The target is an RHS repeat-associated core domain-containing protein from Chryseobacterium indologenes, possibly a single domain of it: MNHISIQYNYLNLPGKITQNSKVTDYTYRADGVKVRKVFGTETTDYLDGFQYTNSVLKFSPTAEGYFNMETGKYIYNYTDHLGNTRLSYTKNGAGLEIIEESNYYPFGLKHEGYNILTGNPAYNYKYNGKELQETGMYDYGARMYMPDLGRWGVVDPLAEQYRRYSPYNYTINNPI

Our starting minibinder has 63 residues: EPRMTLEEYKEELRRELKEGFGMTEEQIEEIIEALDYAEENGKLSEEEVIEIMEEMIEFAKNQ

The predicted pose of the binder on its target:
């Protein structure tokens, strides 16, 4: 059983997530906009769609996908009618090159065994266009979505801000 | 140690994205518009926008 603990900050946003002794720390501006994530040795900085990993700019946002700074390639995303990224591709002269394919079980769990192409590891915006976190949850801001359970992690209204006796402190809600 | 104006950085960025990465004018303007939008709406400071442009210019020059 996955054991997940979420500590919330003064803005009532997730500030630290601990999952099986692995810690993800989030930093926000005063207005609630996420600006940093730390997981292990990896620091991600979020600058309004421009994204750094360990102080190196990895991608820039575009209208139809992103620009990969490391490869110099303009990446196009194909999204389905629910906004899920299914295919990422680039144009290389006369043709198209597929960069990544993503397929999903119901409730957004990604098919691991059928996605043989690797995309840009820093660009991880998949189900409903949301970023897949190292915890396996999708970041919808104040709520995290757990695709393996098909459920939302929400603040338990009965939770104490200082710690609970129970190590599991979120309430499951409606999935998308 | 002269510092460029924001508009001078944008002109250099346009040039380097085209020459270094072979971007079309439409692709370049998408990048510029994303930076403009972020600054105009207070999502990024002028300093942050300049840092991003400097790094993009450096990447493009090293192609």
């Amino acid at each position: 059983m996955n054991h997940i603990s979420i500590q919330y900050n003064y803005l009532n946003l997730p500030g630290k997530i601990t999952q099986n002794s692995k810690v993800t720390d989030y930093t926000y501006r005063a207005d609630g906009v996420k600006v940093r994530k730390v997981f292990g040795t990896e620091t991600t900085d979020y600058l309004d769609g421009f994204q750094y990993t360990n102080s190196v700019l990895k991608f820039s946002p575009t209208a139809e996908g992103y620009f990969n700074m490391e490869t110099g390639k303009y990446i196009y995303n194909y999204t389905d009618h629910l906004g899920n990224t299914r295919l990422s591709y680039t144009k290389n002269g006369a043709g198209l090159e597929i960069i990544e394919e993503s397929n999903y079980y119901p409730f957004g769990l990604k098919h691991e065994g059928y996605n043989i192409l690797t995309g840009n590891p820093a660009y991880n915006y998949k189900y409903n266009g949301k970023e897949l976190q190292e915890t396996g949850m999708y970041d919808y801001g104040a709520r995290m979505y757990m695709p393996d359970l098909g459920r939302w992690g929400v603040v338990d209204p009965l939770a104490e801000q200082y710690r609970r006796y129970s190590p599991y402190n979120y309430t499951i809600n409606n999935p998308i | 140690e002269p510092r460029m104006t924001l508009e001078e950085y944008k002109e250099e960025l346009r040039r380097e994205l085209k020459e270094g990465f072979g971007m079309t004018e439409e692709q370049i303007e998408e990048i510029i518009e994303a930076l403009d939008y972020a600054e105009e709406n207070g999502k990024l400071s002028e300093e942050e926008v300049i840092e991003i442009m400097e790094e993009m210019i450096e990447f493009a020059k090293n192609q």

The site lies largely on the target's strands, which supply Leu47, Phe50, Tyr52, Val56, Leu57, Phe67 and Tyr74, among others. Its loops add Arg29, Asp48, Ala63 and Met69. This is a mostly hydrophobic and aromatic surface, with a few charges.

Every structure and binding effect here is computed, and none is measured. We compare each design with the best so far, which we call the reference. At first that is the starting binder, which has no reliable placement on the target.

We begin in the binder's third helix, with Phe59 to Gly, and the modelled interface deteriorates. Glycine removes an aromatic ring and tends to loosen a helix. Neither version docks convincingly, though, so we cannot point to a lost contact.

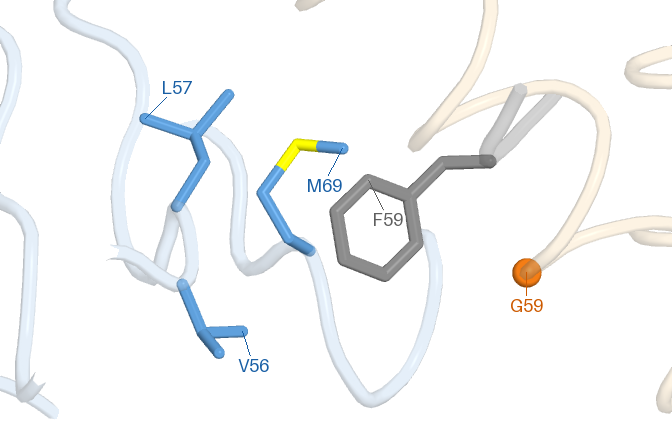
Phe59 to Gly near target Val56, Leu57 and Met69, with the old side chain gray, the new one orange and the target's residues blue. Throughout, dashed lines are the polar contacts of just the one model drawn; the text goes by what most predictions agree on, which may be fewer bonds.

With Leu44 to Lys, in the loop before the binder's third helix, the modelled interface also deteriorates. A hydrophobic side chain becomes a charged one, but the placement remains too uncertain to tell us why that matters.

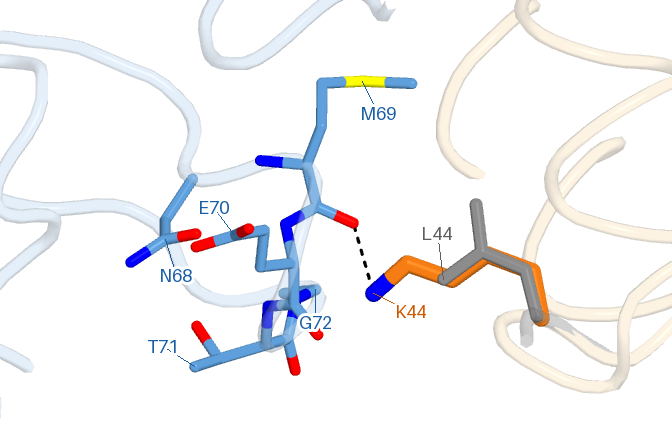
Leu44 to Lys near target Asn68, Met69 and Glu70, with the old binder laid onto the new pose.

Next we pair Gly42 to Trp, in that same loop, with Ile52 to Leu in the third helix. The modelled interface deteriorates. One substitution adds a bulky ring and the other shifts a branch point; without dependable contacts, we cannot separate their effects.

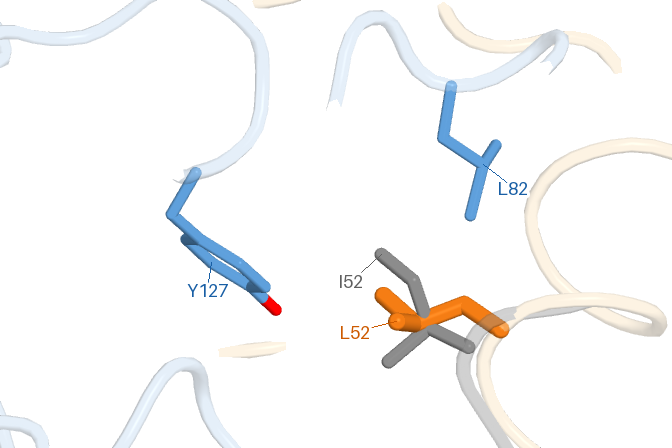
Ile52 to Leu near target Leu82 and Tyr127, with the old binder laid onto the new pose.

Ala34 to Tyr, in the binder's second helix, likewise makes the modelled interface deteriorate. The larger side chain brings no settled binding mode, and the starting binder remains the reference.

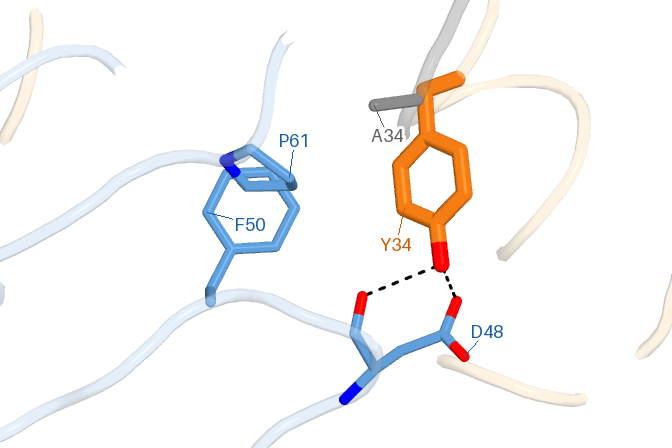
Ala34 to Tyr beside target Asp48, Phe50 and Pro61.

Now take three substitutions together: Glu16 to His in the first helix, Lys43 to Arg in the loop, and Glu55 to Asp in the third helix. The modelled interface improves greatly, and we have contacts to read. The binder's Arg43 lies against target Asp48 and forms a salt bridge with it, while its backbone hydrogen-bonds to target Arg29. The binder's Asp55 hydrogen-bonds to target Tyr52 and rests against both that residue and Leu57. His16 has no persistent partner on the target.

Arginine's broad guanidinium group suits a carboxylate, and aspartate can accept a hydrogen bond from a tyrosine hydroxyl. Those pairings may fix the binder's position, although no substitution is tested alone. All three go forward in the new reference.

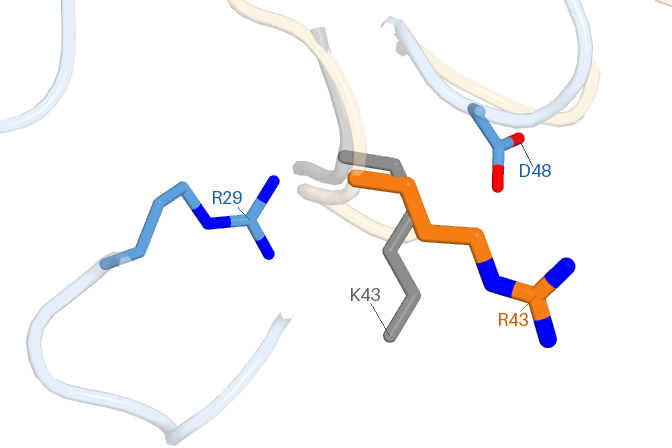
Lys43 to Arg beside target Arg29 and Asp48.

Returning to the third helix, we make Phe59 to Pro, and the modelled interface deteriorates sharply. In the reference, this phenylalanine covers target Val56, Leu57 and Met69. With proline, the binder has no reliable position. Losing the ring probably costs hydrophobic burial, and proline can also disrupt the helix.

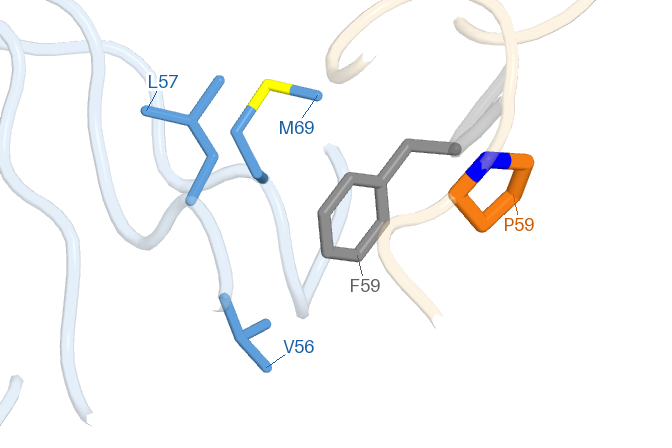
Phe59 to Pro beside target Val56, Leu57 and Met69.

Combining Glu30 to Leu and Ala34 to Gly in the second helix with Glu48 to Ile in the third brings a large deterioration in the modelled interface. In the reference, the binder's Glu30 touches target Thr62 and hydrogen-bonds to the backbone of Ala63. Its Ala34 meets target Phe50, and its Glu48 meets target Leu47. The new design no longer docks clearly. Leucine's side chain cannot make that hydrogen bond and glycine has no methyl to offer, but any of the three changes could be responsible.

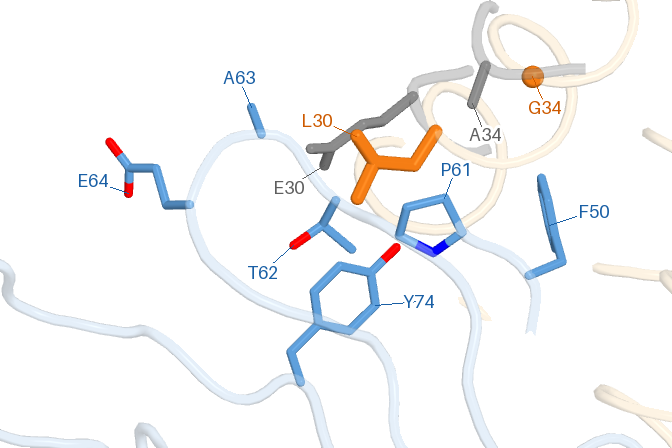
Glu30 to Leu and Ala34 to Gly near target Phe50, Thr62 and Ala63, with the variant laid onto the earlier design's pose.

When we make Phe21 to Lys, in the binder's first helix, the modelled interface deteriorates. The phenylalanine nestles against target Phe67, Met69 and Gly72, whereas lysine keeps no lasting contact. Target Leu57 also exchanges partners, losing the binder's Phe59 and gaining its Met56. The likely lesson is that this nonpolar patch is better covered by a ring than by a charged chain.

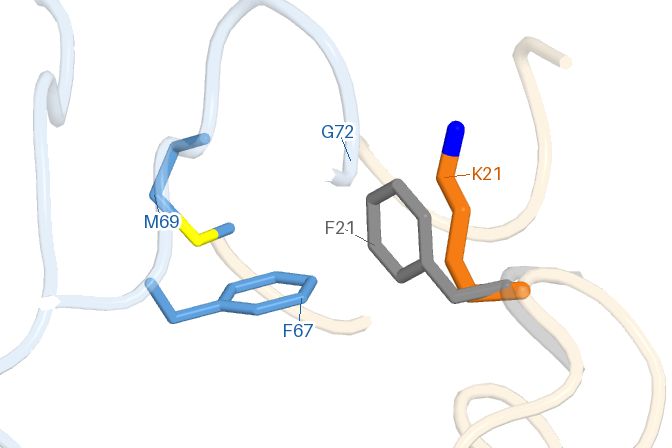
Phe21 to Lys beside target Phe67, Met69 and Gly72.

The next design carries Glu30 to Lys, Ile31 to Ala and Phe59 to Leu. Its modelled interface deteriorates severely, leaving no trustworthy placement. We have reversed the charge facing target Thr62 and Ala63, and shrunk the side chain over target Val56, Leu57 and Met69. The binder's Ile31 has no consistent target contact in the reference, though it might support the fold. We cannot divide the cost among them.

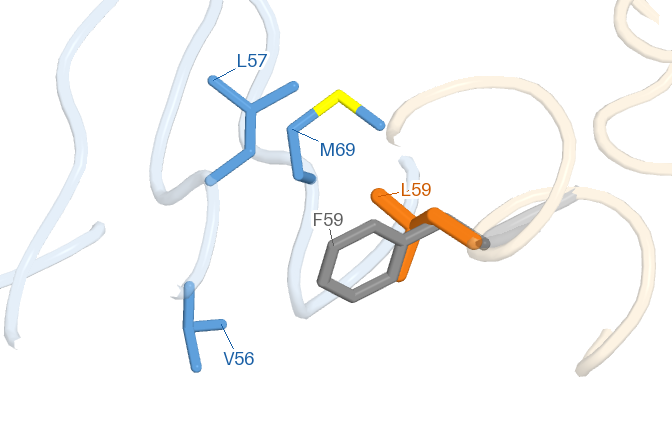
Phe59 to Leu near target Val56, Leu57 and Met69, with the variant laid onto the earlier design's pose.

Gln27 to Gly, in the second helix, leaves the modelled interface essentially unchanged. Glutamine leans on target Tyr74, which glycine only grazes, while the binder's Gly42 gains a backbone hydrogen bond to target Arg29. The glutamine contact seems dispensable, or its loss is offset. We keep the reference.

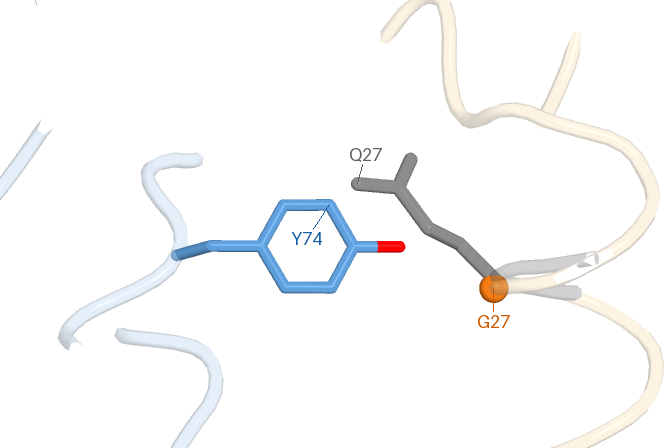
Gln27 to Gly beside target Tyr74, with the old binder laid onto the new pose.

With Leu44 to His, the modelled interface deteriorates markedly. The binder's leucine sits against target Leu47 and Asp48, right beside the Arg43 salt bridge, and histidine leaves the docking unresolved. A flat, polar ring is plausibly a poor replacement for a branched hydrocarbon here.

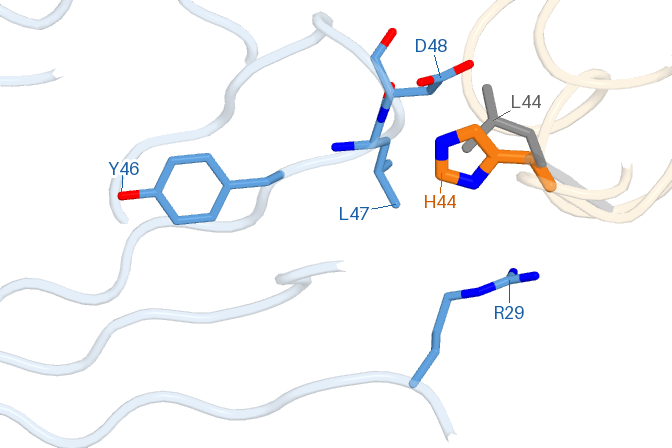
Leu44 to His beside target Arg29, Leu47 and Asp48.

We then combine Tyr37 to Ser in the second helix with Met56 to Leu in the third, and the modelled interface improves. Neither residue at binder position 37 holds a target contact. At position 56, methionine touches target Met69, while leucine reaches both Met69 and Leu57. The gain comes even though the binder's Glu30 loses its hydrogen bond to target Ala63. A snugger hydrophobic fit is a reasonable explanation, but serine could contribute indirectly. Both substitutions enter the reference.

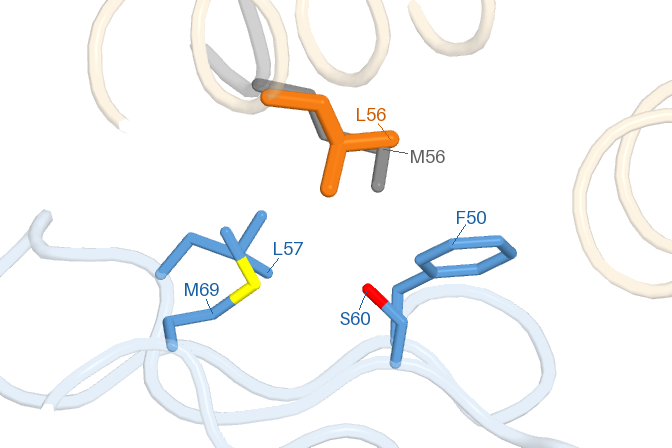
Met56 to Leu among target Phe50, Leu57, Ser60 and Met69.

Ala34 to Leu, Leu35 to Phe and Phe59 to Val together make the modelled interface deteriorate considerably. The binder's Ala34 fits against target Phe50, yet the larger leucine only brushes Phe50, Ser60 and Pro61. Position 35 meets that same target ring before and after. Valine at 59 loses target Leu57 and scarcely reaches Met69. Elsewhere, the binder's Phe21 loses target Met69 and its Glu48 loses target Leu47. Extra bulk on one helix and less on another may unseat the binder.

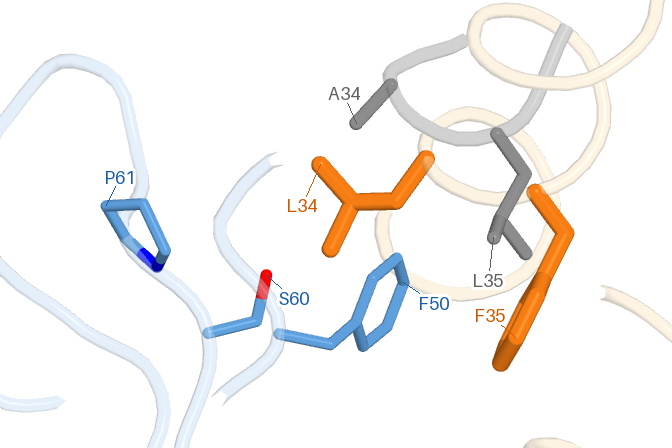
Ala34 to Leu and Leu35 to Phe beside target Phe50, Ser60 and Pro61.

For Gln27 to Met, Leu44 to Trp and Leu56 back to Met, the modelled interface deteriorates steeply, and no clear placement survives. These positions otherwise meet target Tyr74, Leu47 and Asp48, and Leu57 and Met69, respectively. Methionine at 56 was compatible with docking earlier, so suspicion falls more on the other two. Tryptophan may be too large, but it is not isolated.

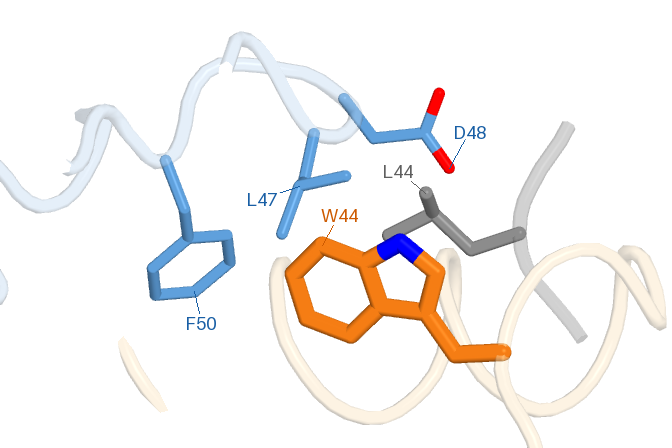
Leu44 to Trp beside target Leu47, Asp48 and Phe50.

Another design brings together Gln27 to Tyr, Glu48 to Phe and Phe59 to Ser. Again the modelled interface deteriorates greatly, with the binder's position left uncertain. We have put rings at the positions facing target Tyr74 and Leu47, and removed the ring over target Leu57 and Met69. A small, polar serine is unlikely to cover that patch, although the added bulk may matter too.

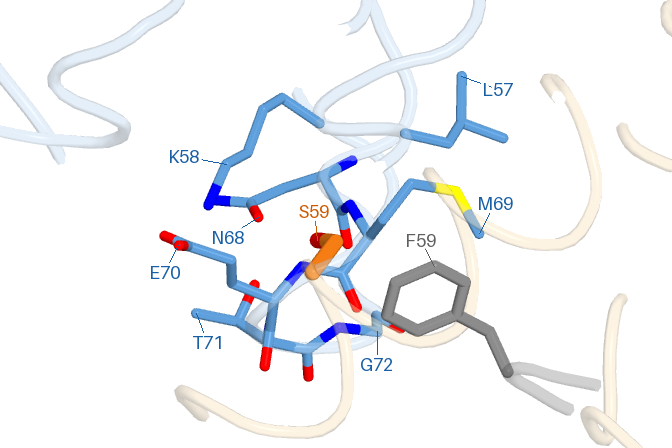
Phe59 to Ser near target Leu57, Asn68 and Met69, with the variant laid onto the earlier design's pose.

Pairing Arg43 to Ile with Leu56 to Phe produces a major deterioration in the modelled interface. Isoleucine cannot form arginine's salt bridge to target Asp48, and phenylalanine may crowd the space leucine fills beside target Leu57 and Met69. Either could explain why this binder fails to settle.

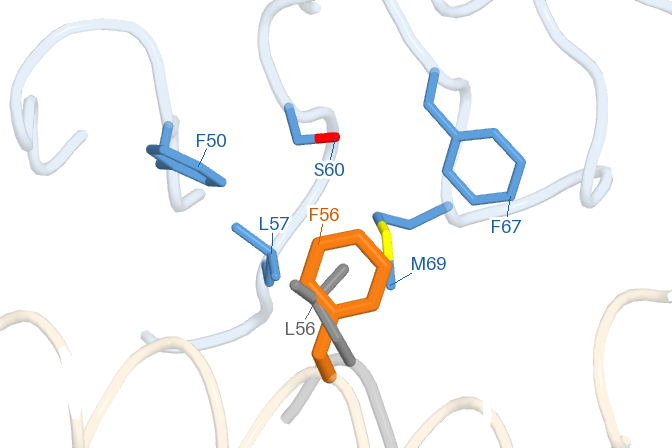
Leu56 to Phe among target Phe50, Leu57, Phe67 and Met69.

With Ile31 to Trp in the second helix and Glu51 to Pro in the third, the modelled interface deteriorates substantially. The binder's isoleucine only skims target Phe50, whereas tryptophan lies against target Phe67 and hydrogen-bonds to Tyr74. The binder's Phe59 also gains target Phe67. However, its Phe21 loses target Met69 and Gly72, and its Met23 loses target Phe67. Proline, like the glutamate before it, hardly reaches target Tyr52. Tryptophan may displace useful neighbours, and proline may distort the helix. New contacts need not make a better interface.

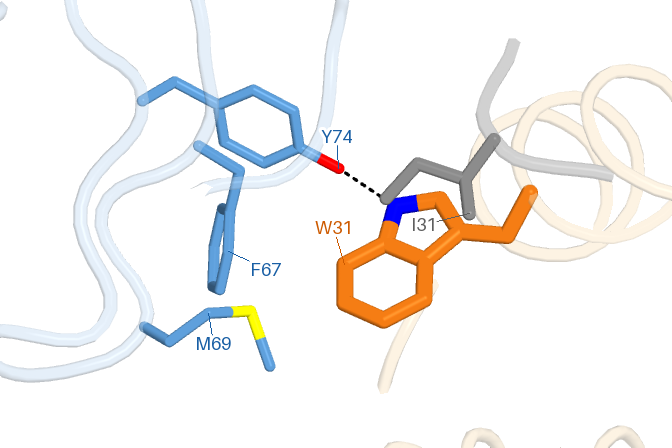
Ile31 to Trp beside target Phe67, Met69 and Tyr74.

Glu51 to Lys, on its own, improves the modelled interface. Where the binder's glutamate just grazes target Tyr52, lysine lies against it. Its long hydrocarbon stem suits an aromatic surface, and its positive charge may be more welcome near the ring and the binder's own Asp55. This design becomes the reference.

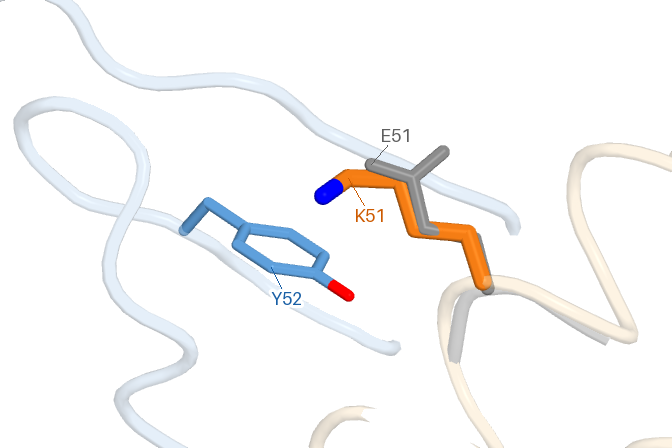
Glu51 to Lys beside target Tyr52.

With Gln27 to Lys, the modelled interface deteriorates. Both side chains rest on target Tyr74, but the binder's Glu30 loses the hydrogen bond it makes to that tyrosine in the reference. Since glycine was tolerated, the trouble probably lies in what lysine adds, perhaps a charge that draws Glu30 away.

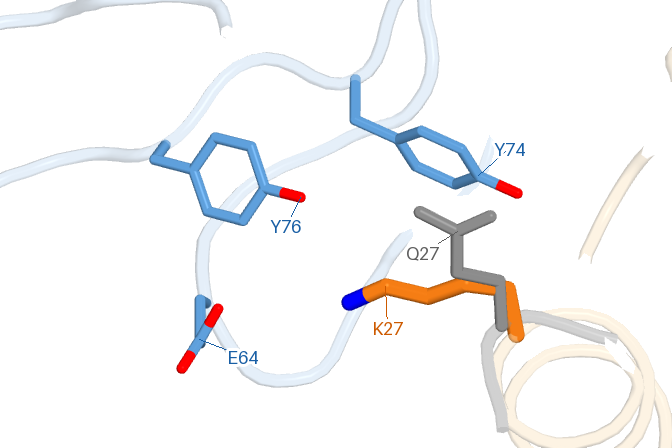
Gln27 to Lys beside target Glu64, Tyr74 and Tyr76.

Our best design overall therefore carries Glu16 to His, Tyr37 to Ser, Lys43 to Arg, Glu51 to Lys, Glu55 to Asp and Met56 to Leu. Its modelled interface is well defined and greatly improved over the start.

Here is its sequence: EPRMTLEEYKEELRRHLKEGFGMTEEQIEEIIEALDSAEENGRLSEEEVIKIMEDLIEFAKNQ

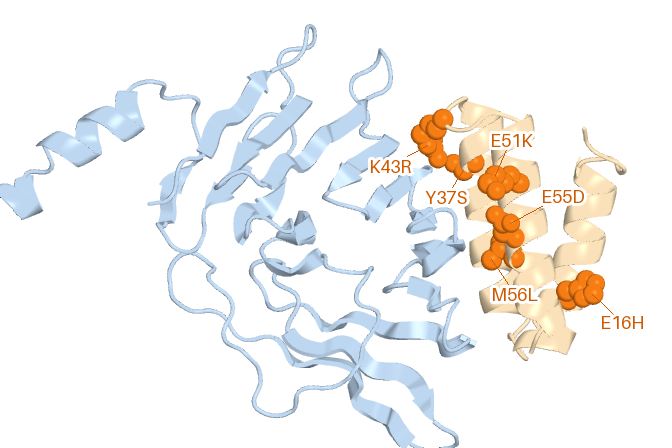
The whole final complex, with the target pale blue, the binder pale orange and the side chains that differ from the start as orange spheres.

So what does this target want? The predictions favor hydrophobic side chains sized to fit. The binder's Phe21 and Met23 cover target Phe67, and its Phe21, Leu56 and Phe59 surround target Met69, with the latter two also reaching Leu57. The binder's Ile31, Ala34, Leu35 and Ile52 gather around target Phe50, while its Leu44, Glu48 and Ile52 meet target Leu47.

Around that core, they favor matched polar partners: arginine at binder position 43 for target Asp48, lysine at 51 and aspartate at 55 for target Tyr52, and glutamate at 30 for target Tyr74. Position 27 tolerates losing its side chain, but fares worse with lysine.

The predictions argue against giving up the rings at binder positions 21 and 59, or replacing Leu44 with a polar residue. More tentatively, because the evidence comes largely from combined substitutions or uncertain placements, they discourage extra bulk at 31, 34, 44 and 56, and proline in the third helix.